The target is a DUF1311 domain-containing protein from Acinetobacter.

Target sequence: MRQKVIYSATLLVSSLLMSNTHAASFSCKAAKLKAEQKICYTLVLNDADVRLATTYQIVLHALPMGGRDAEKDQQFKWLKQRNACGSNTQCIQRAYQQRQQQLDLLLQERVLSHGPF

Starting binder, a two-helix minibinder: DKELKKRKKERILKEYRKLKELFEKKFEEKIKELKKQGASEEEIEEHKEWFLDFIQFFEKEIKEALERVEQ

Modelled complex:
């Protein structure tokens, strides 16, 4: 596993996957997936992406380390589901609506129900 | 494209403003509740400092979101 000559290929694959794990919001210039391209050029989907990314980051910082890791895993799984929609606008919009509802509940329970609120 | 980035930044700031207004409203409700319960001025000031720390964190998150648009 030094993979080390192998490292070149493995690291490239890992880097590609790691690049995609950050995106609750993503650069449209770098968008390669059909779902990402659809989101970039569909105003309602772009607005949904911005709203979700904003809520996600605030929730993430309010969680303790273990809960933060679990929420990152949930976000990663959700991104795969969203991307599996391809160019289907309703599929993507529904994915955003469902995930936003989950994150809004976390915002209420973990942020807005604790000090200074 | 430069125009797409500008529009995305404007949407980020719009969502930030909406959430900040929500946080300010909830904080003001908390302060009113504390006063009704007889909280001291010192306790109210502690909550104000706590809220300011929260808002600083929130502004940092928005700056990072704007930086990600540039990537």
């Amino acid at each position: 596993m030094r993979q080390k000559v192998i490292y070149s290929a493995t690291l490239l694959v890992s880097s590609l996957l790691m690049s995609n794990t950050h995106a609750a919001s993503f650069s449209c210039k770098a968008a390669k997936l059909k779902a990402e391209q659809k989101i970039c050029y569909t105003l309602v989907l772009n607005d949904a992406d911005v709203r979700l990314a904003t809520t996600y980051q605030i929730v993430l910082h309010a969680l303790p380390m273990g809960g933060r890791d679990a929420e990152k895993d949930q976000q990663f799984k959700w991104l795969k589901q969203r991307n599996a929609c391809g160019s289907n606008t309703q599929c993507i919009q529904r994915a955003y609506q469902q995930r936003q509802q989950q994150l809004d509940l976390l915002l209420q329970e973990r942020v807005l129900s604790h000090g200074p609120f | 494209d430069k125009e797409l980035k500008k529009r995305k930044k404007e949407r980020i700031l719009k969502e930030y403003r909406k959430l900040k207004e929500l946080f300010e409203k909830k904080f003001e409700e908390k302060i009113k509740e504390l006063k009704k319960q007889g909280a001291s001025e010192e306790e109210i000031e502690e909550h104000k400092e706590w809220f300011l720390d929260f808002i600083q964190f929130f502004e940092k998150e928005i700056k990072e979101a704007l930086e990600r648009v540039e990537q």

Both the structures and the changes in binding described here come from a computational model that scores predicted interfaces; nothing has been measured, and whether any of these designs really binds is unknown.

The first design carries Lys8→Arg + Arg68→Ala. With both substitutions in place, predicted binding rises. Residue 8 lies on the binder's first helix, where the original lysine only grazes the target's Asn46; the arginine grazes Ser25 as well. Residue 68, near the end of the second helix, gives up a marginal contact with the target's Gln57 when it becomes alanine. Elsewhere, the binder's Leu4 gains a contact with the target's Cys28. Arginine's broader charged group may suit this polar patch better than lysine's, but the two changes came together and their shares cannot be separated. Both are carried forward into the running best.

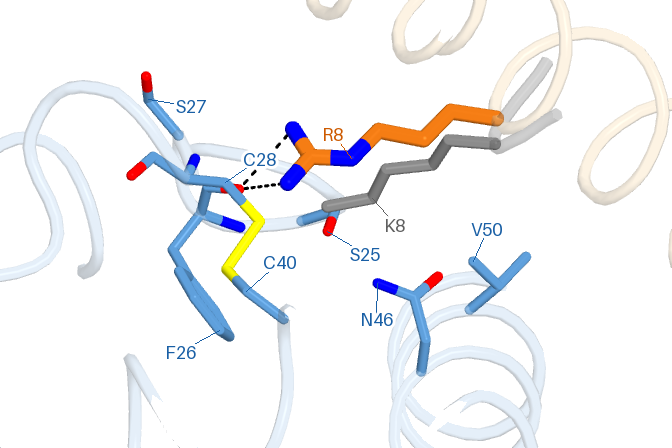
Lys8→Arg in close-up, with the old side chain in gray, the new one in orange and the target's residues, including Ser25, Asn46 and Val50, in blue. Dashes in these pictures mark polar contacts in a single prediction; the discussion ignores those that don't recur across predictions.

The next design adds Arg7→His + Glu15→Gln, both on the first helix. Owing to this pair, the modelled complex weakens relative to the running best. Arg7 had rested on the target's Leu43 and formed a salt bridge with its Asp47; His7 holds no steady contact in this model. Glu15 had lain against the target's Arg51 and Thr54, and Gln15 keeps only Arg51. The binder also shifts, and Leu4 loses Cys28. One plausible cost is the loss of a negative charge facing Arg51, although this design alone cannot divide the blame between the two positions. Neither substitution is kept.

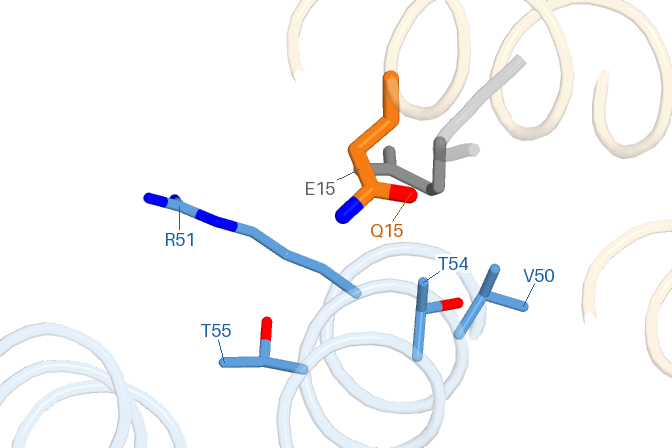
Glu15→Gln in close-up, with the target's Val50, Arg51, Thr54 and Thr55.

Tyr16→Trp + Phe57→His: probably a worse binder than the running best, by the model's prediction. Tyr16, on the first helix, had touched the target's Thr54 and Ile58, and Trp16 retains only Ile58. Phe57, on the second helix, had covered the target's His61 and Ala62, whereas His57 makes just a glancing contact with His61. Around them, Glu15 gains a salt bridge with the target's Arg51, while Arg11 loses its salt bridge with Asp47 and moves close to Arg51, a like charge. The smaller, more polar histidine probably covers this surface less well than phenylalanine, but the tryptophan may also contribute. The running best stands.

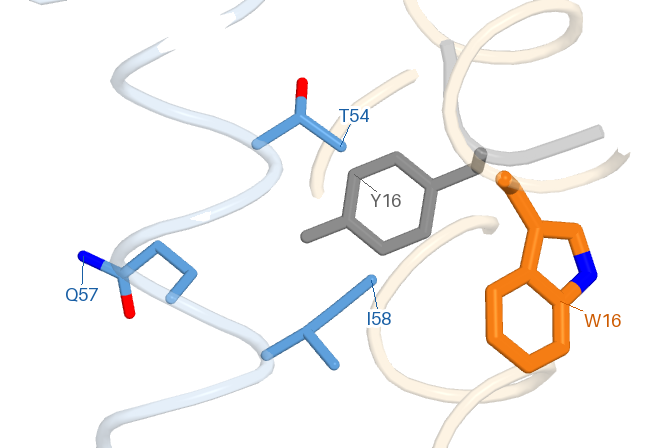
Tyr16→Trp in close-up, with the target's Thr54, Gln57 and Ile58.

A single substitution follows at the middle of the first helix: Arg11→Leu. Our calculations indicate that it disfavors complex formation with the target. Arg11 had rested against Asp47 and Val50 while forming a salt bridge with Asp47. Leu11 still touches both residues, so what disappears is the charge pairing. The likely lesson is that a greasy side chain can fill the same space beside an aspartate without replacing the attraction an arginine provides. The substitution is dropped.

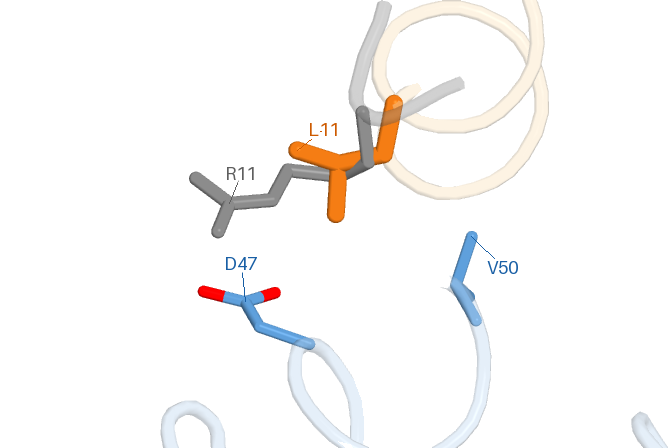
Arg11→Leu in close-up, with the target's Asp47 and Val50.

Next come His47→Val + Phe57→Tyr, both on the second helix. Per the model, the pair probably lowers affinity for the target by a large margin. His47 had only brushed the target's Pro116, and Val47 has no steady contact. Tyr57 stays against His61 but loses Ala62. The binder also moves: Leu19 newly meets the target's Thr54 and Ile58, while Trp50 loses Gly115 and Phe51 loses Pro116. The added polar hydroxyl at position 57 may be unwelcome where phenylalanine had sat, yet the accompanying valine and the shift leave that uncertain. The running best is unchanged.

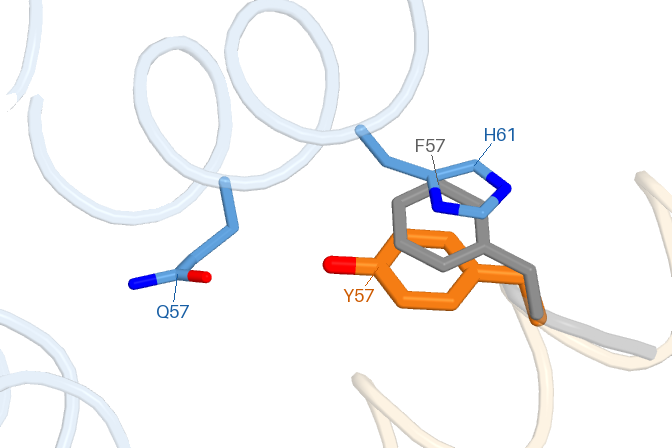
Phe57→Tyr in close-up, with the old binder laid onto the new pose and the target's Gln57 and His61 shown.

Position 7 is now changed by itself, through Arg7→Gln. Carrying it, the binder is expected to attach to the target less firmly than the running best. The arginine's contact with Leu43 and its salt bridge with Asp47 both vanish, and Gln7 finds no steady partner. The whole binder also settles in a different arrangement, so the effect may not be purely local. A neutral glutamine cannot restore the charge pairing with Asp47, which probably accounts for part of the loss. Arg7 remains.

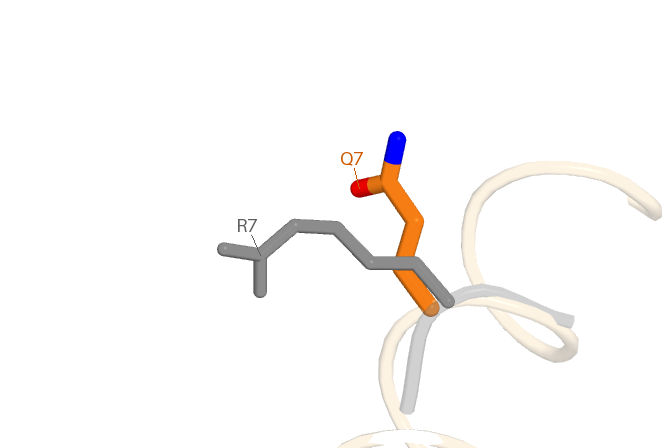
Arg7→Gln in close-up, with the old binder laid onto the new pose and no target residue close enough to be drawn.

Arg7→His is then tried without any companion. With it in place, predicted binding rises. Here His7 keeps the contact with the target's Leu43, rests on Asp47 and forms a hydrogen bond with it in place of the arginine's salt bridge. Several contacts elsewhere change as the binder shifts: Arg8 reaches Val50 and Leu19 reaches Thr54 and Ile58, while Leu4, Trp50 and Phe51 each lose one. Histidine can apparently satisfy both the greasy and the acidic neighbor at this position. Because the same histidine fared worse alongside Gln15, the comparison also suggests that Glu15 is worth keeping. His7 joins the running best.

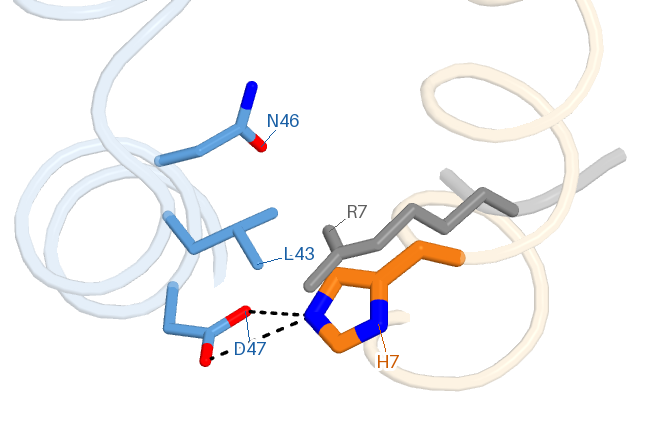
Arg7→His in close-up, with the target's Leu43, Asn46 and Asp47.

The next design returns to position 11 with Arg11→Tyr. Owing to this substitution, the modelled complex weakens. Tyr11 still lies against Asp47 and Val50, but the salt bridge with Asp47 is gone, just as it was with leucine. The shifted binder regains contacts between Lys26 and Phe27 and the target's Phe117, yet Arg8 loses its salt bridge with Asp49 and its contact with Val50. The missing charge pairing is again a reasonable explanation, since aromatic bulk does not replace it. Arg11 stays.

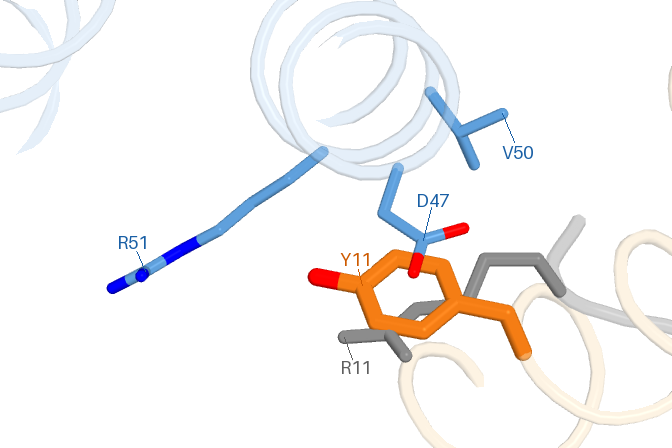
Arg11→Tyr in close-up, with the target's Asp47, Val50 and Arg51.

Glu61→Tyr, toward the far end of the second helix: probably a much better binder, the model predicts. Glu61 had merely grazed the target's Gln57, whereas Tyr61 lies against both Thr54 and Gln57. The binder shifts as well, with Lys26 and Phe27 meeting Phe117 and Trp50 meeting Gly115. There are costs, too: Arg11 loses its salt bridge with Asp47, and Tyr16 lets go of Thr54 and Ile58. A large aromatic ring probably covers this mixed surface far better than a short, charged glutamate. Tyr61 becomes part of the running best.

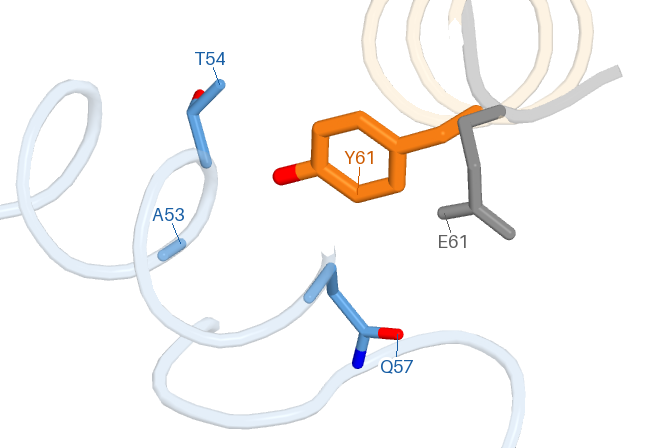
Glu61→Tyr in close-up, with the target's Ala53, Thr54 and Gln57.

Lys30→Glu reverses a charge near the end of the first helix. Our calculations indicate that it disfavors complex formation with the target. Lys30 had rested against the target's Phe117, and Glu30 has no steady contact. The binder shifts, so Phe23 and Lys26 also leave Phe117, although Phe23 gains Val111 and Lys26 gains Leu112. Lysine's longer hydrocarbon stretch is probably the better cover for an aromatic residue. Lys30 is retained.

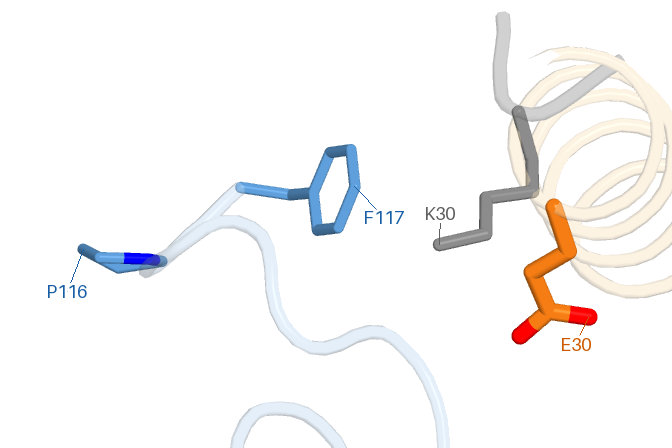
Lys30→Glu in close-up, with the target's Pro116 and Phe117.

The following design combines Glu15→Asp + Tyr61→Val. Per the model, the pair probably lowers affinity for the target by a wide margin. Asp15 forms a salt bridge with Arg51 but no longer reaches Thr54. Val61 still touches Thr54 and Gln57, though with a much smaller side chain. Meanwhile His7 loses both Leu43 and its hydrogen bond to Asp47. Reduced coverage by valine is a plausible cause, but the shorter acid and the shift are tangled up with it. Glu15 and Tyr61 both stay.

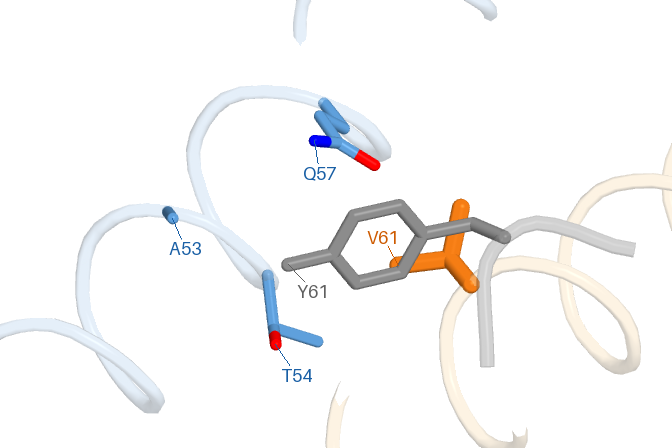
Tyr61→Val in close-up, with the target's Ala53, Thr54 and Gln57.

Phe23→Trp + Phe57→Leu changes one aromatic residue on each helix. Carrying both, the binder is expected to attach to the target far less firmly. Phe23 had been surrounded by the target's Ile58, Leu112 and Phe117, and Phe57 had lain against Ile58 and His61. With the substitutions, the model no longer settles on a trustworthy arrangement, so no new contacts can be read. Tryptophan may be too bulky for the site at 23, but the pair offers no way to tell which change does the harm. Both phenylalanines remain.

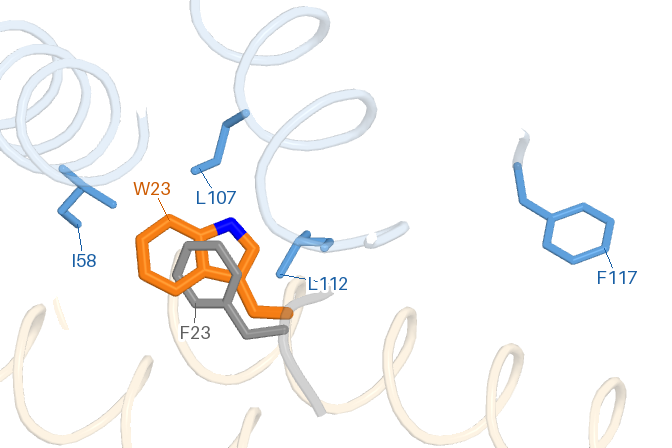
Phe23→Trp in close-up, with the target's Ile58, Leu107, Leu112 and Phe117.

Arg8→Asn tests the arginine now present at position 8. With it in place, predicted binding falls sharply. In the running best, Arg8 hydrogen-bonds to Asn46, including its backbone, forms a salt bridge with Asp49 and lies against Val50. Asn8 only skims Asn46. Shorter and uncharged, asparagine cannot pair with Asp49 as arginine does, which probably explains much of the loss. Leu4 and Glu15 each lose a contact as well. Arg8 is kept.

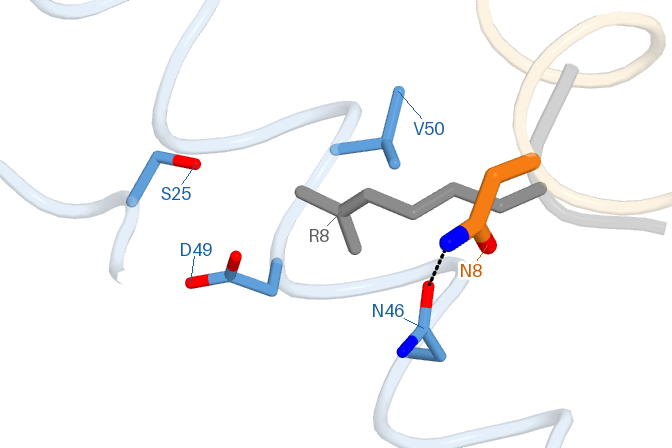
Arg8→Asn in close-up, with the target's Ser25, Asn46, Asp49 and Val50.

Ile12→Leu + Lys30→Tyr changes two more positions on the first helix. Owing to the pair, the modelled complex weakens greatly. Leu12 keeps the contact with Val50 that Ile12 had made. Tyr30 moves from Phe117 to the neighboring Gly115 and Pro116, while Lys26 and Phe27 both lose Phe117. The bulky ring may disturb the cluster around Phe117, although a contribution from Leu12 cannot be excluded. The running best keeps Ile12 and Lys30.

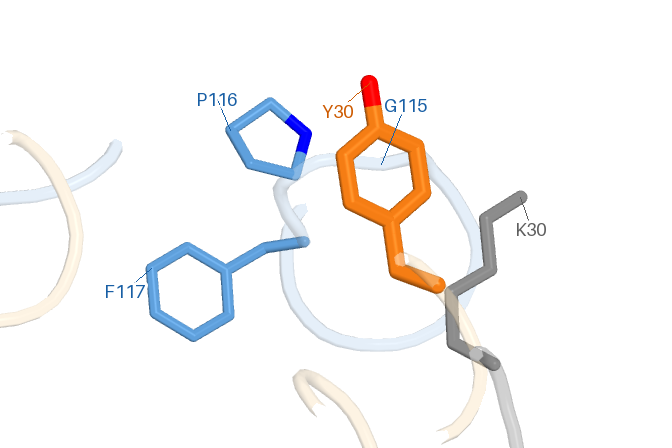
Lys30→Tyr in close-up, with the target's Gly115, Pro116 and Phe117.

Arg11→Gln: probably a neutral change, according to the model. In the running best, Arg11 touches Asp47 and Val50 but no longer forms a salt bridge, and Gln11 touches the same two residues. With no charge pairing left to lose, a polar side chain of similar reach probably serves about as well. The substitution brings no gain and is not carried forward.

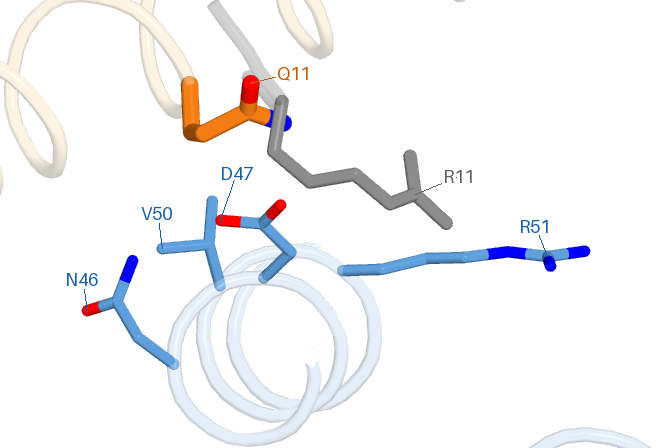
Arg11→Gln in close-up, with the target's Asn46, Asp47, Val50 and Arg51.

Phe23→Tyr alters a single residue at the greasy center of the first helix's contact surface. Our calculations indicate that it strongly disfavors complex formation with the target. Tyr23 touches the same Ile58, Leu112 and Phe117 as Phe23, so the contacts themselves do not explain the drop. A polar hydroxyl among hydrophobic neighbors is one possible cost. Phe23 stays.

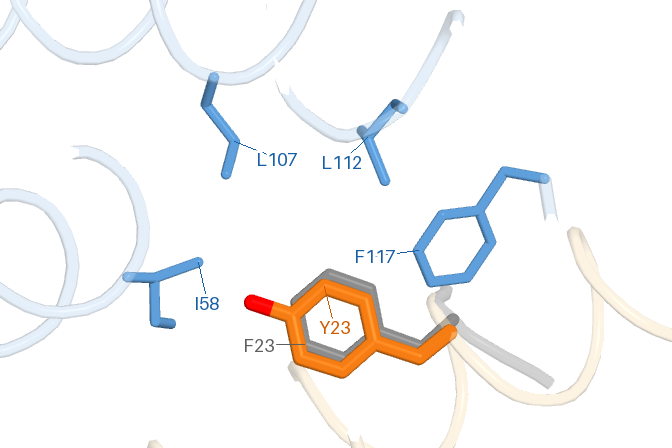
Phe23→Tyr in close-up, with the target's Ile58, Leu107, Leu112 and Phe117.

The overall best is therefore the design carrying Arg7→His + Lys8→Arg + Glu61→Tyr + Arg68→Ala, predicted to bind far more strongly than the starting binder.

Best binder: DKELKKHRKERILKEYRKLKELFEKKFEEKIKELKKQGASEEEIEEHKEWFLDFIQFFEKYIKEALEAVEQ

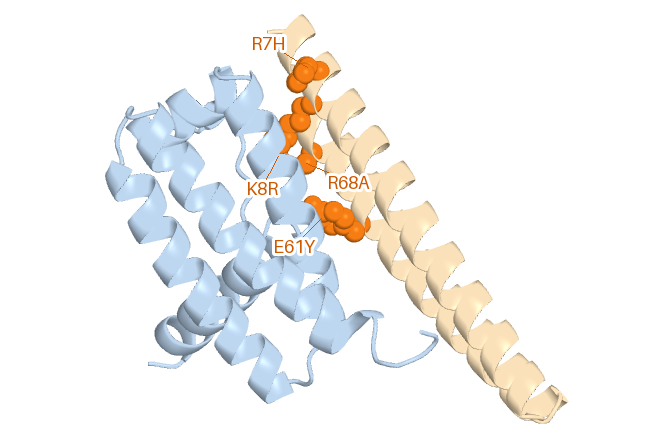
The whole complex, with the target in pale blue, the binder in pale orange and the side chains that differ from the start as orange spheres.

What this target wants, as far as the predictions show, is a greasy aromatic center with a polar, partly charged edge. At the center, the binder's Phe23, Phe54, Phe57 and Phe58 gather around the target's Ile58 and its neighbors, while Trp50, Phe51 and Phe27 cover the stretch from Gly115 to Phe117. The predictions favor keeping phenylalanine at 23, where even tyrosine is costly. They lean the same way at 57, though every change there came with another. Lysine is favored at 30 over glutamate, and probably over tyrosine.

Along the edge, position 8 wants a long, positively charged side chain that can reach Asn46 and Asp49; asparagine falls well short. Position 7 favors histidine, which can serve Leu43 and Asp47 together, over arginine and especially glutamine. Position 11 should stay polar: leucine and tyrosine cost binding when they displaced a salt bridge, while glutamine was harmless once that bridge had gone. Glutamate looks worth keeping at 15, opposite Arg51, although its replacements were never tested alone. At 61, a large aromatic side chain over Thr54 and Gln57 is strongly favored over glutamate, and valine is a doubtful substitute. Above all, the predictions warn against judging by contacts alone: a new side chain can touch the same residues and still lose the charge, size or greasy character that the site rewards.